# Side-chain changes in a minibinder against an ABM domain-containing protein

The binder covers a mostly helical surface of its target, an ABM domain-containing protein. Acidic and polar side chains mix here with small and aromatic residues, and a strand and loop adjoin the helices.

Target sequence: MSVMVIACYRPKPGKDAELLALMKTHLPTLRAEGLVGEGPALCGRAGDGTFVEVFAWKSQEAIDAAHENPAVQEMWGAYAEVCDYVTIGDLAEAKQMFSPFTPVDLS

Starting binder, 91 residues: SPIQIQIVRTKIRQTKTKIGNQKAFIRVLKKFLRAARRRAREEKRKGKDAEQTEIEIARLEKLLRANQRRLRQLQARLRRLKAELARLLAQ

Predicted structure:
């Protein structure tokens, strides 16, 4: 059963461009490893600069497999050098009835 | 040969980068695991159902073990590459 997730990446100071470049490879890498379907990710930016990515995994098993996949582990390790991983609940927008984010083009 | 030495030096540099990236992600996993354990304790103290948080904890523990295994593999690879370099330089 497919699993939709909201991932939030807060760039470290001066790392916005590096993080964005990594984000453009995120779903392509996951798709190449057979972990996500053909559906697009939606990406937005919060007022504090945090990037918000919404996408669907093929299954919980695909999520588990991603955490043991060497290509995925390297990609997420590179993220950890340039951003803080935060939760949707850390964002001020999450308290609004409709959480507004500025669209970001990952293509 | 000088070519073999440069190949091994390049592999050493690449492996060191991967080790650094791996350590950074392990720190992230540990941060979230500590936060999840705090949440589970608070939920239990308040008489709430902590089942979803316990599932999260188990998943984070599994992920942490997998990433620690990869770190050990990368560190072992680095040791082998350094030994190979030493052998090539002694020729």
């Amino acid at each position: 059963m497919s699993v939709m997730v909201i991932a939030c990446y807060r760039p470290k100071p001066g790392k916005d461009a590096e993080l964005l470049a990594l984000m453009k490879t995120h779903l392509p890498t996951l798709r190449a490893e057979g972990l996500v379907g053909e559906g697009p990710a939606l990406c937005g930016r919060a007022g504090d600069g945090t990037f918000v990515e919404v996408f669907a995994w093929k299954s919980q098993e695909a999520i588990d497999a991603a955490h043991e996949n060497p290509a995925v582990q390297e990609m997420w390790g590179a993220y950890a050098e340039v951003c803080d991983y935060v939760t949707i609940g850390d964002l001020a927008e999450a308290k609004q009835m409709f959480s507004p984010f500025t669209p970001v083009d990952l293509s | 040969s000088p070519i073999q030495i440069q190949i091994v030096r390049t592999k050493i540099r690449q492996t060191k980068t991967k080790i650094g990236n791996q350590k950074a992600f392990i720190r992230v996993l540990k941060k979230f695991l500590r936060a999840a354990r705090r949440r589970a304790r608070e939920e239990k103290r308040k008489g709430k159902d902590a089942e979803q948080t316990e599932i999260e904890i188990a998943r984070l523990e599994k992920l942490l073990r997998a990433n620690q295994r990869r770190l050990r593999q990368l560190q072992a690879r680095l040791r082998r590459l350094k030994a190979e370099l030493a052998r090539l330089l002694a020729q």

Binder helix 1 lies across target Glu74, Trp76, Gly77, Ala80 and Glu81 and reaches Tyr85 and Thr87. Helix 2 follows the target from Gln60 to Gln73. All structures and binding outcomes here are computed, not measured. Each mutant is made from the current lead, the best design so far, and compared with it; every change is in the binder.

## Arg70→Tyr

Binder Arg70, in helix 2, rests against target Pro70 and Gln73. Relative to the starting design, Arg70→Tyr is predicted to bind better, and it becomes the current lead. Tyrosine keeps both contacts and adds packing and a hydrogen bond with target Glu74, while binder Gln22 engages target Gln73. A rigid ring may cover this patch better than a flexible chain.

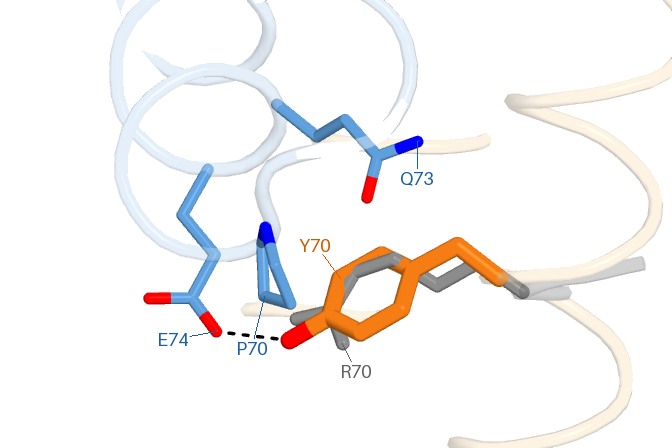
Arg70→Tyr, with the old side chain gray, the new one orange, and target Pro70, Gln73 and Glu74 blue. In every panel, a dashed line is a polar contact in that particular model; the description keeps to bonds found in a majority of the models.

## Ala66→Asn

Binder Ala66, in helix 2, touches target His67. Predicted binding worsens with Ala66→Asn, so alanine stays. Asparagine only grazes the target, and the salt bridge from binder Arg69 to target Glu68 disappears, as does binder Gln22's hydrogen bond. Asparagine's weak preference for helices may contribute.

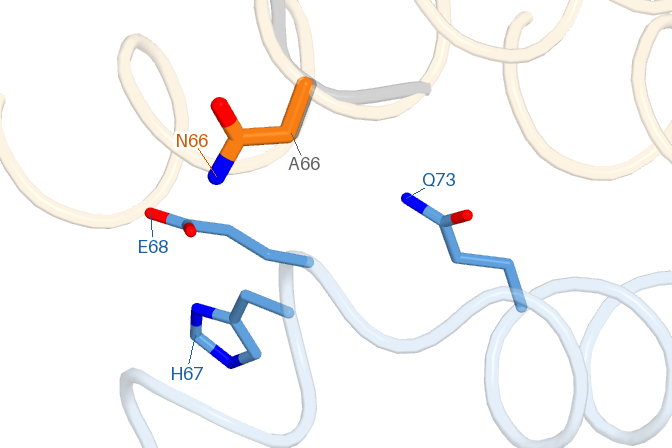
Ala66→Asn beside target His67, Glu68 and Gln73.

## Leu63→Tyr

Binder Leu63, in helix 2, also lies against target His67. The Leu63→Tyr mutant is modelled as a far better binder than the current lead and replaces it. Tyrosine packs against target His67 and Asp64 and hydrogen-bonds to Gln60 and Asp64. Binder Phe25, Arg59 and Lys62 gain contacts, although Gln22 and Arg69 lose some. The ring probably preserves leucine's packing while carrying a hydroxyl to polar partners.

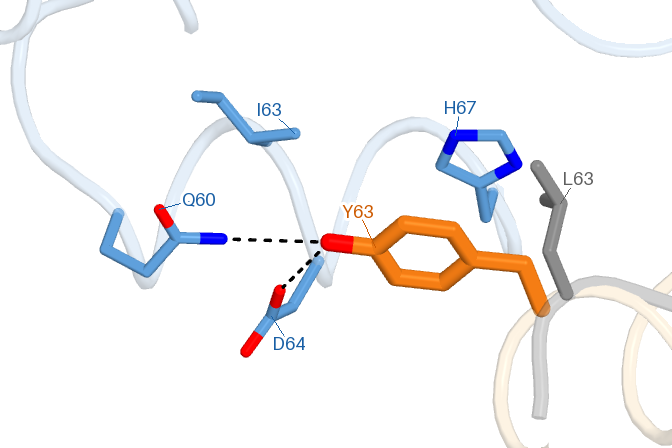
Leu63→Tyr among target Gln60, Ile63, Asp64 and His67.

## Tyr70→Leu

Binder Tyr70 spans target Pro70, Gln73 and Glu74, hydrogen-bonding to the last. Relative to the current lead, Tyr70→Leu is expected to bind worse, and tyrosine stays. Of those partners, leucine reaches only Gln73. It apparently lacks the necessary reach and polar tip, and a restored salt bridge from binder Arg69 does not compensate.

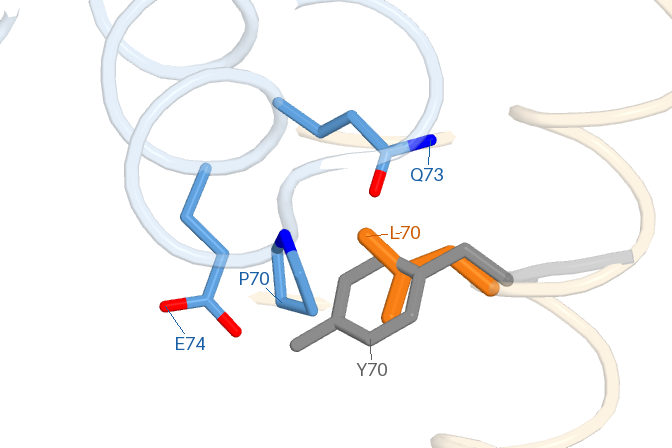
Tyr70→Leu with target Pro70, Gln73 and Glu74.

## Lys18→Arg/Asn21→Arg

In helix 1, binder Lys18 forms a salt bridge with target Glu74, and binder Asn21 touches target Gly77, Ala78 and Glu81. Computed binding holds steady with both changes, and neither is kept. Arg18 preserves the bridge and Arg21 adds another to target Glu81, which loses contact with binder Ala24. Surface charge pairs compete with water, which may limit their value.

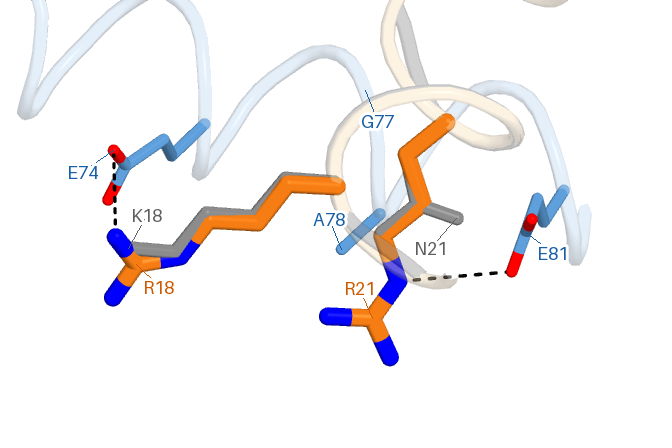
Lys18→Arg/Asn21→Arg opposite target Glu74, Gly77, Ala78 and Glu81.

## Lys18→Arg/Tyr70→Gln

Binder Lys18 and Tyr70 share target Glu74, and the tyrosine also covers target Pro70 and Gln73. This mutant is predicted to be a worse binder than the current lead and is set aside. Arg18 keeps the salt bridge, but Gln70 touches only target Gln73. By analogy with Tyr70→Leu, losing the ring is the likelier cause, though the changes are not separated.

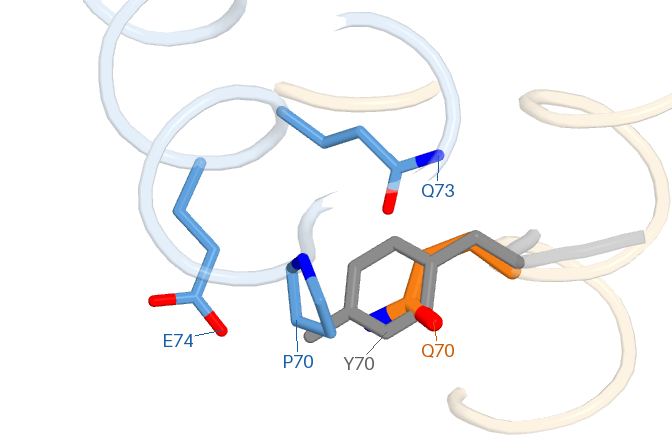
Tyr70→Gln near target Pro70, Gln73 and Glu74.

## Lys18→Arg/Ala66→Thr

Binder Lys18 pairs with target Glu74, while binder Ala66 now only brushes target His67, Glu68 and Gln73. Relative to the current lead, the mutant is predicted to bind far worse, and it is dropped. Arg18 retains the pairing and Thr66 meets target Glu68, but binder Lys62 leaves target Asp64 and binder Phe25 leaves target Ala80. Threonine's β-branch may strain the helix, although a role for Arg18 cannot be excluded.

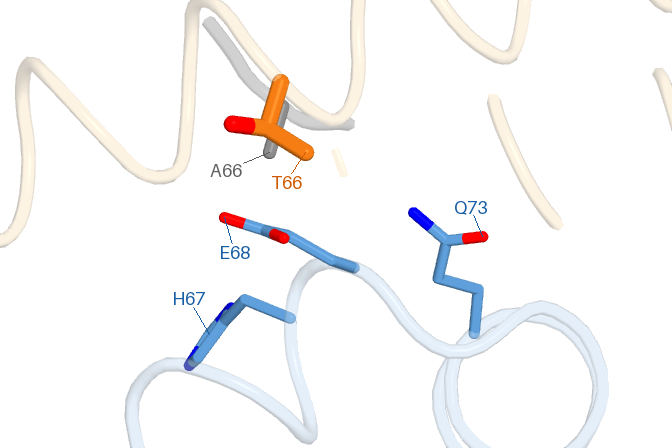
Ala66→Thr beside target His67, Glu68 and Gln73.

## Gly20→His

Binder Gly20, in helix 1, hardly reaches target Glu81. Predicted binding is about the same with Gly20→His, so glycine stays. Histidine packs against that glutamate and hydrogen-bonds to it, and binder Asn67 gains a hydrogen bond to target His67. Position 20 may be too peripheral for added contacts to matter.

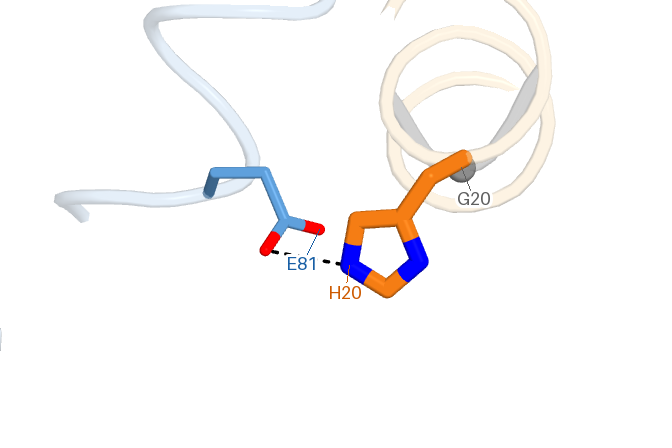
Gly20→His next to target Glu81.

## Tyr63→Thr

Binder Tyr63 hydrogen-bonds to target Gln60 and Asp64 and leans on Asp64 and His67. The Tyr63→Thr mutant is modelled as a far worse binder than the current lead and is discarded. Threonine retains only target His67, and binder Phe25, Phe32 and Lys62 lose contacts. A hydroxyl alone seems insufficient without a side chain long enough to deliver it.

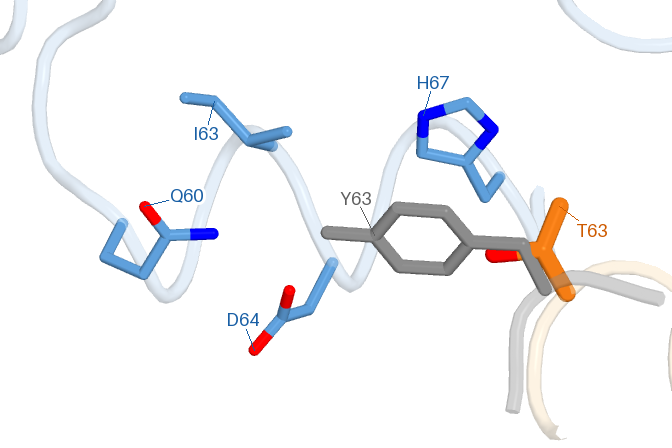
Tyr63→Thr among target Gln60, Ile63, Asp64 and His67.

## Gln22→Arg

Binder Gln22, in helix 1, now makes only glancing contact with target Gln73. Relative to the current lead, Gln22→Arg is expected to bind far worse, and it is not kept. Arginine settles against target Gln73, but binder Lys18 loses its salt bridge, and binder Lys62 and Tyr70 lose some packing. A long, charged side chain here may displace its neighbors.

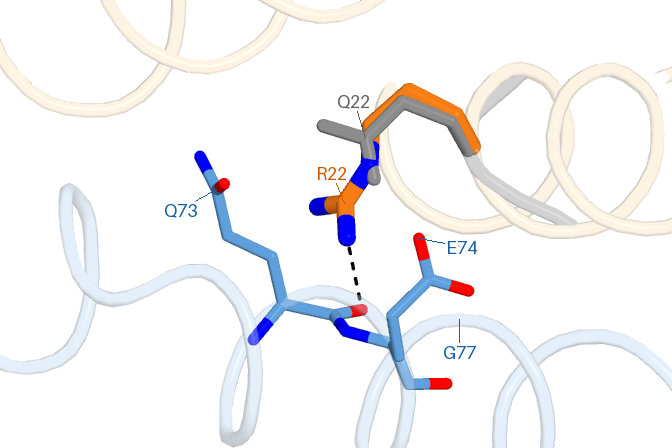
Gln22→Arg facing target Gln73, Glu74 and Gly77.

## Gly20→Asn/Tyr63→Leu

Binder Gly20 skims target Glu81, while binder Tyr63 engages target Gln60, Asp64 and His67. Computed binding worsens greatly with this pair, and the current lead stands. Asn20 still scarcely meets the target. Leu63 keeps only target His67, and the supporting contacts that arrived with tyrosine vanish. Because Leu63→Tyr alone gives a large predicted gain, its reversal probably explains the loss.

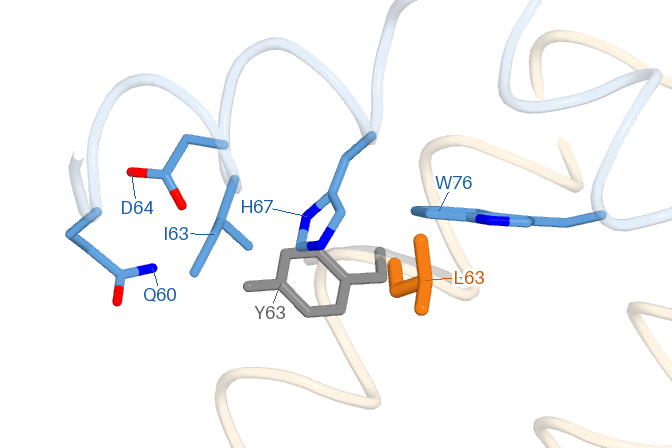
Tyr63→Leu with target Gln60, Ile63, Asp64, His67 and Trp76.

## Asn67→Gln

Binder Asn67, in helix 2, lightly touches target His67 and Gln73. The Asn67→Gln mutant is predicted to be a worse binder than the current lead and is set aside. Glutamine hydrogen-bonds to target Gln73 and the backbone of target His67, but binder Phe25 and Lys62 lose packing against target His67 and Asp64, respectively. The new bonds may come at the expense of the surrounding fit.

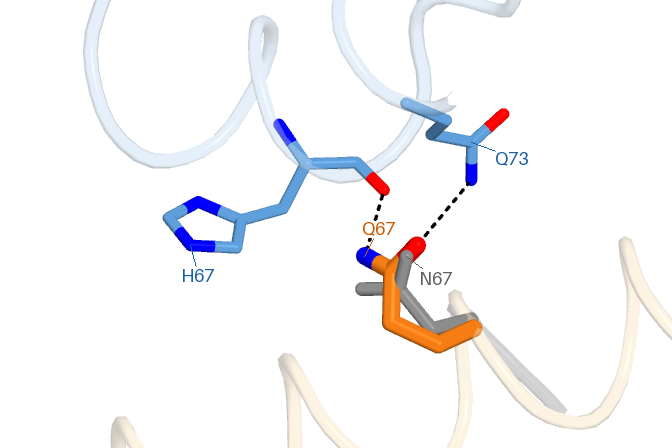
Asn67→Gln beside target His67 and Gln73.

## Asn21→Leu

Binder Asn21 lies over target Gly77, Ala78 and Glu81. Relative to the current lead, Asn21→Leu is expected to bind about the same, so asparagine stays. Leucine covers the same residues, while binder Phe25 loses touch with target Ala80. The amide group appears to contribute little.

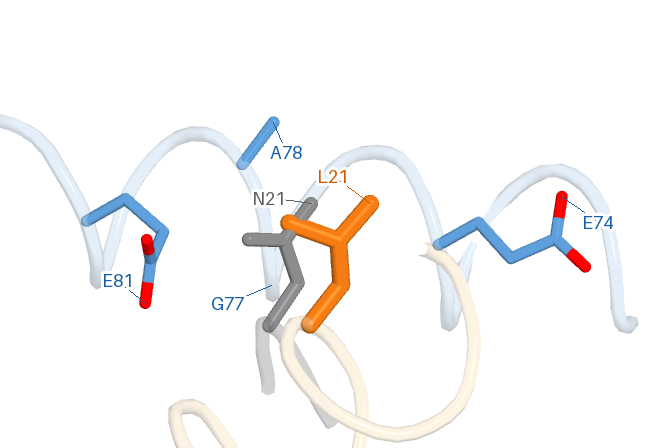
Asn21→Leu opposite target Glu74, Gly77, Ala78 and Glu81.

## Gly20→Lys

Binder Gly20 offers no side chain to nearby target Glu81. Predicted binding holds steady with Gly20→Lys, which is not carried forward. Lysine lies against the glutamate and forms a salt bridge. As with histidine, the interaction may merely replace favorable contacts with water.

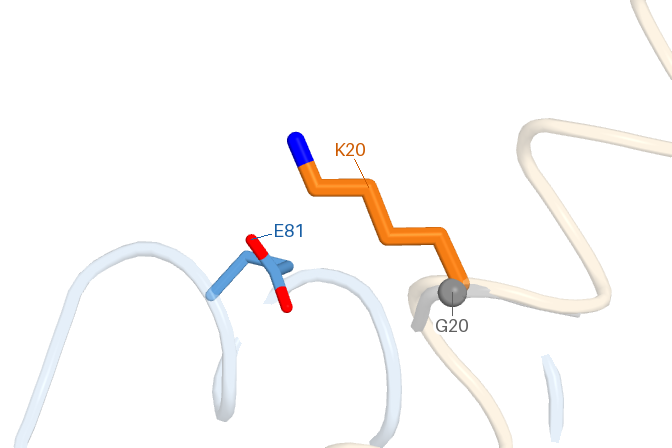
Gly20→Lys next to target Glu81.

## Asn67→His

Binder Asn67 sits just within reach of target His67 and Gln73. The Asn67→His mutant is modelled as a better binder than the current lead and takes its place. The new ring packs against both residues and hydrogen-bonds to target His67. Binder Ala66 and Arg69 engage target Glu68, and binder Gln22 bonds to the backbone of target Gln73, though binder Lys62 loses packing. A compact polar ring probably fills this space better than flexible glutamine.

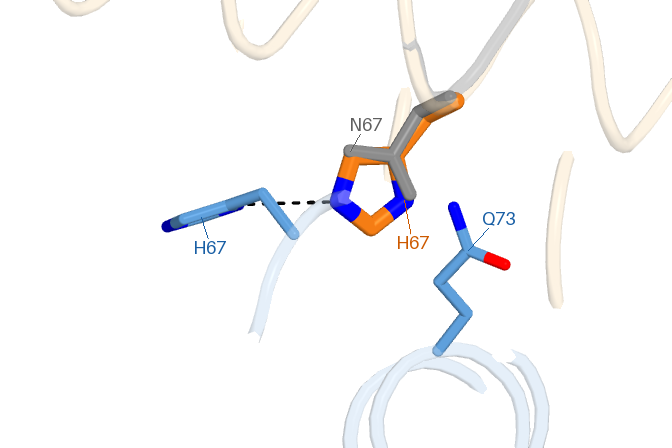
Asn67→His beside target His67 and Gln73.

## Asn21→Gly/Gln22→Ala

Binder Asn21 now touches target Gly77, and binder Gln22 rests on target Gln73 and hydrogen-bonds to its backbone. Relative to the current lead, the double mutant is predicted to bind better, and both changes are kept. The Gly21 backbone hydrogen-bonds to target Glu81, while Ala22 just grazes target Gly77. Binder Lys31 gains a hydrogen bond to the backbone of target Tyr85, and binder Tyr70 loses target Pro70. Smaller residues may let helix 1 seat more favorably, but neither change can be credited alone.

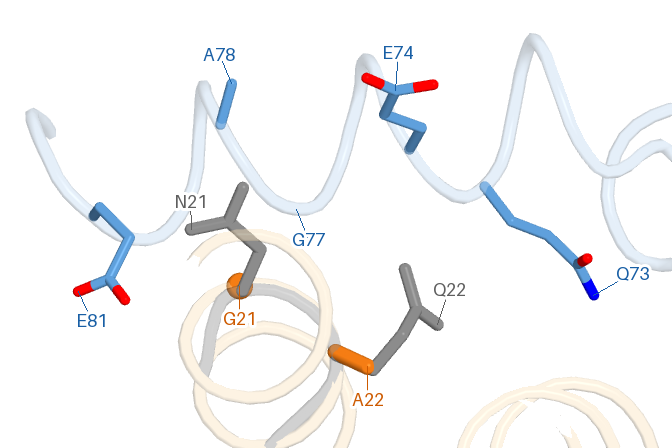
Asn21→Gly/Gln22→Ala facing target Gln73, Glu74, Gly77, Ala78 and Glu81.

## Lys18→Phe

Binder Lys18 both packs against target Glu74 and pairs with its charge. Computed binding stays level with Lys18→Phe, and lysine remains. Phenylalanine keeps the packing without the salt bridge, suggesting that the charge is dispensable.

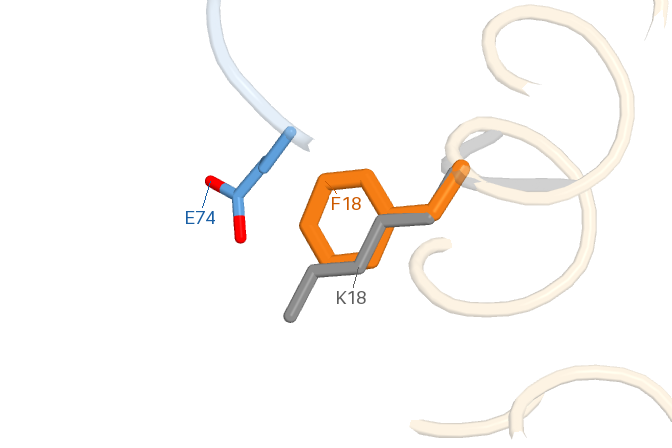
Lys18→Phe near target Glu74.

## Lys18→Ile

Binder Lys18, salt-bridged to target Glu74, here becomes a branched aliphatic residue. The mutant is predicted to be about as good a binder as the current lead, which stays. Isoleucine still touches the glutamate, and binder Tyr70 regains target Pro70. Packing alone again seems sufficient.

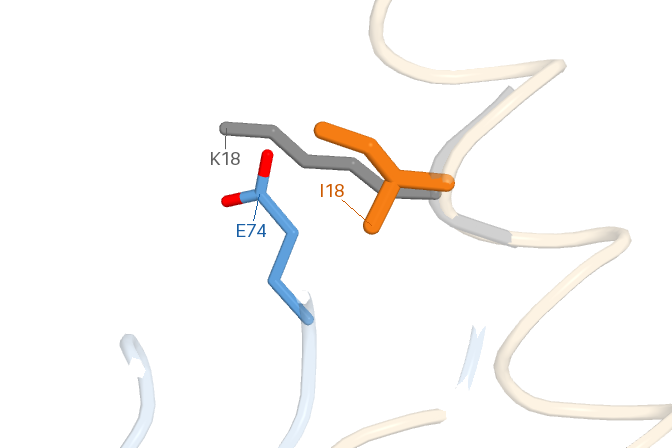
Lys18→Ile near target Glu74.

## Ala66→Met/Arg69→Ala

In helix 2, binder Ala66 touches target Glu68, and binder Arg69 forms a salt bridge with it. Relative to the current lead, this mutant is expected to bind about the same, and it is not adopted. Met66 contacts target His67 and Glu68, Ala69 makes no lasting contact, and binder His67 gains a hydrogen bond to the backbone of target His67. Methionine suits helices better than asparagine or threonine, which may explain the tolerance, although the two changes could also offset each other.

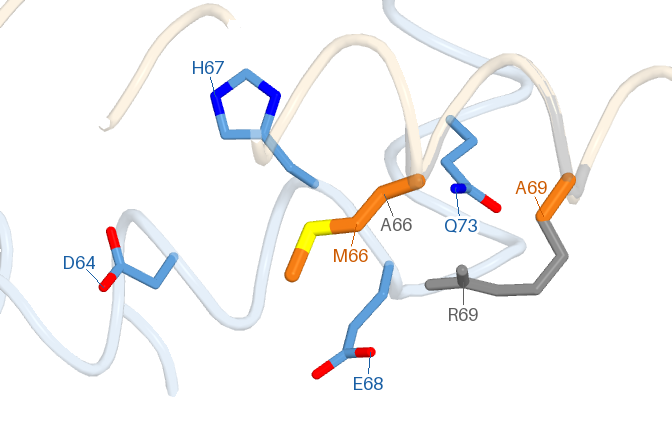
Ala66→Met/Arg69→Ala with target Asp64, His67, Glu68 and Gln73.

## The resulting design and the target's preferences

The best design carries Asn21→Gly/Gln22→Ala/Leu63→Tyr/Asn67→His/Arg70→Tyr. It is predicted to bind far better than the start, and its interface is modelled with confidence.

Final sequence: SPIQIQIVRTKIRQTKTKIGGAKAFIRVLKKFLRAARRRAREEKRKGKDAEQTEIEIARLEKYLRAHQRYLRQLQARLRRLKAELARLLAQ

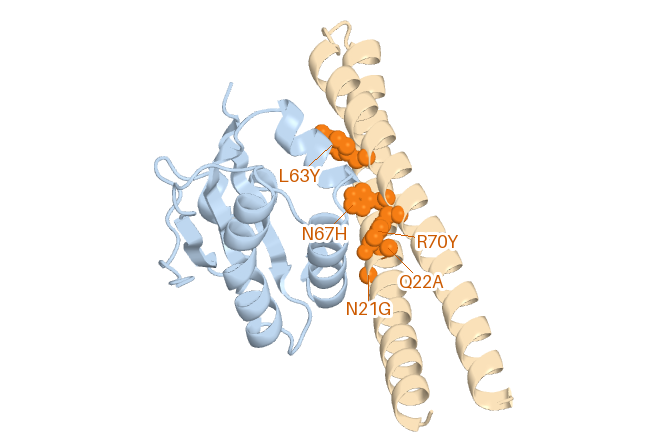
The final complex, with the target pale blue, the binder pale orange, and side chains that differ from the start as orange spheres.

The predictions favor polar aromatic rings along one face of binder helix 2. Binder Tyr63 gives the largest gain, reaching target Gln60 and Asp64 while covering target His67. Histidine suits binder position 67, and tyrosine suits position 70, although that ring finally retains only target Gln73, so its earlier contacts may not fully explain the preference. On helix 1, binder Ala24, Phe25, Val28 and Phe32 supply nonpolar packing around target Trp76, Ala80 and Tyr85; no mutant tests them.

The predictions also favor small residues at binder positions 21 and 22, taken together, and a helix-friendly residue such as alanine at 66. They disfavor shorter, nonaromatic side chains at 63 and 70, glutamine at 67, arginine at 22, and asparagine or probably threonine at 66. Binder positions 18 and 20 tolerate varied chemistry, and extra salt bridges to target Glu81 bring no clear predicted gain.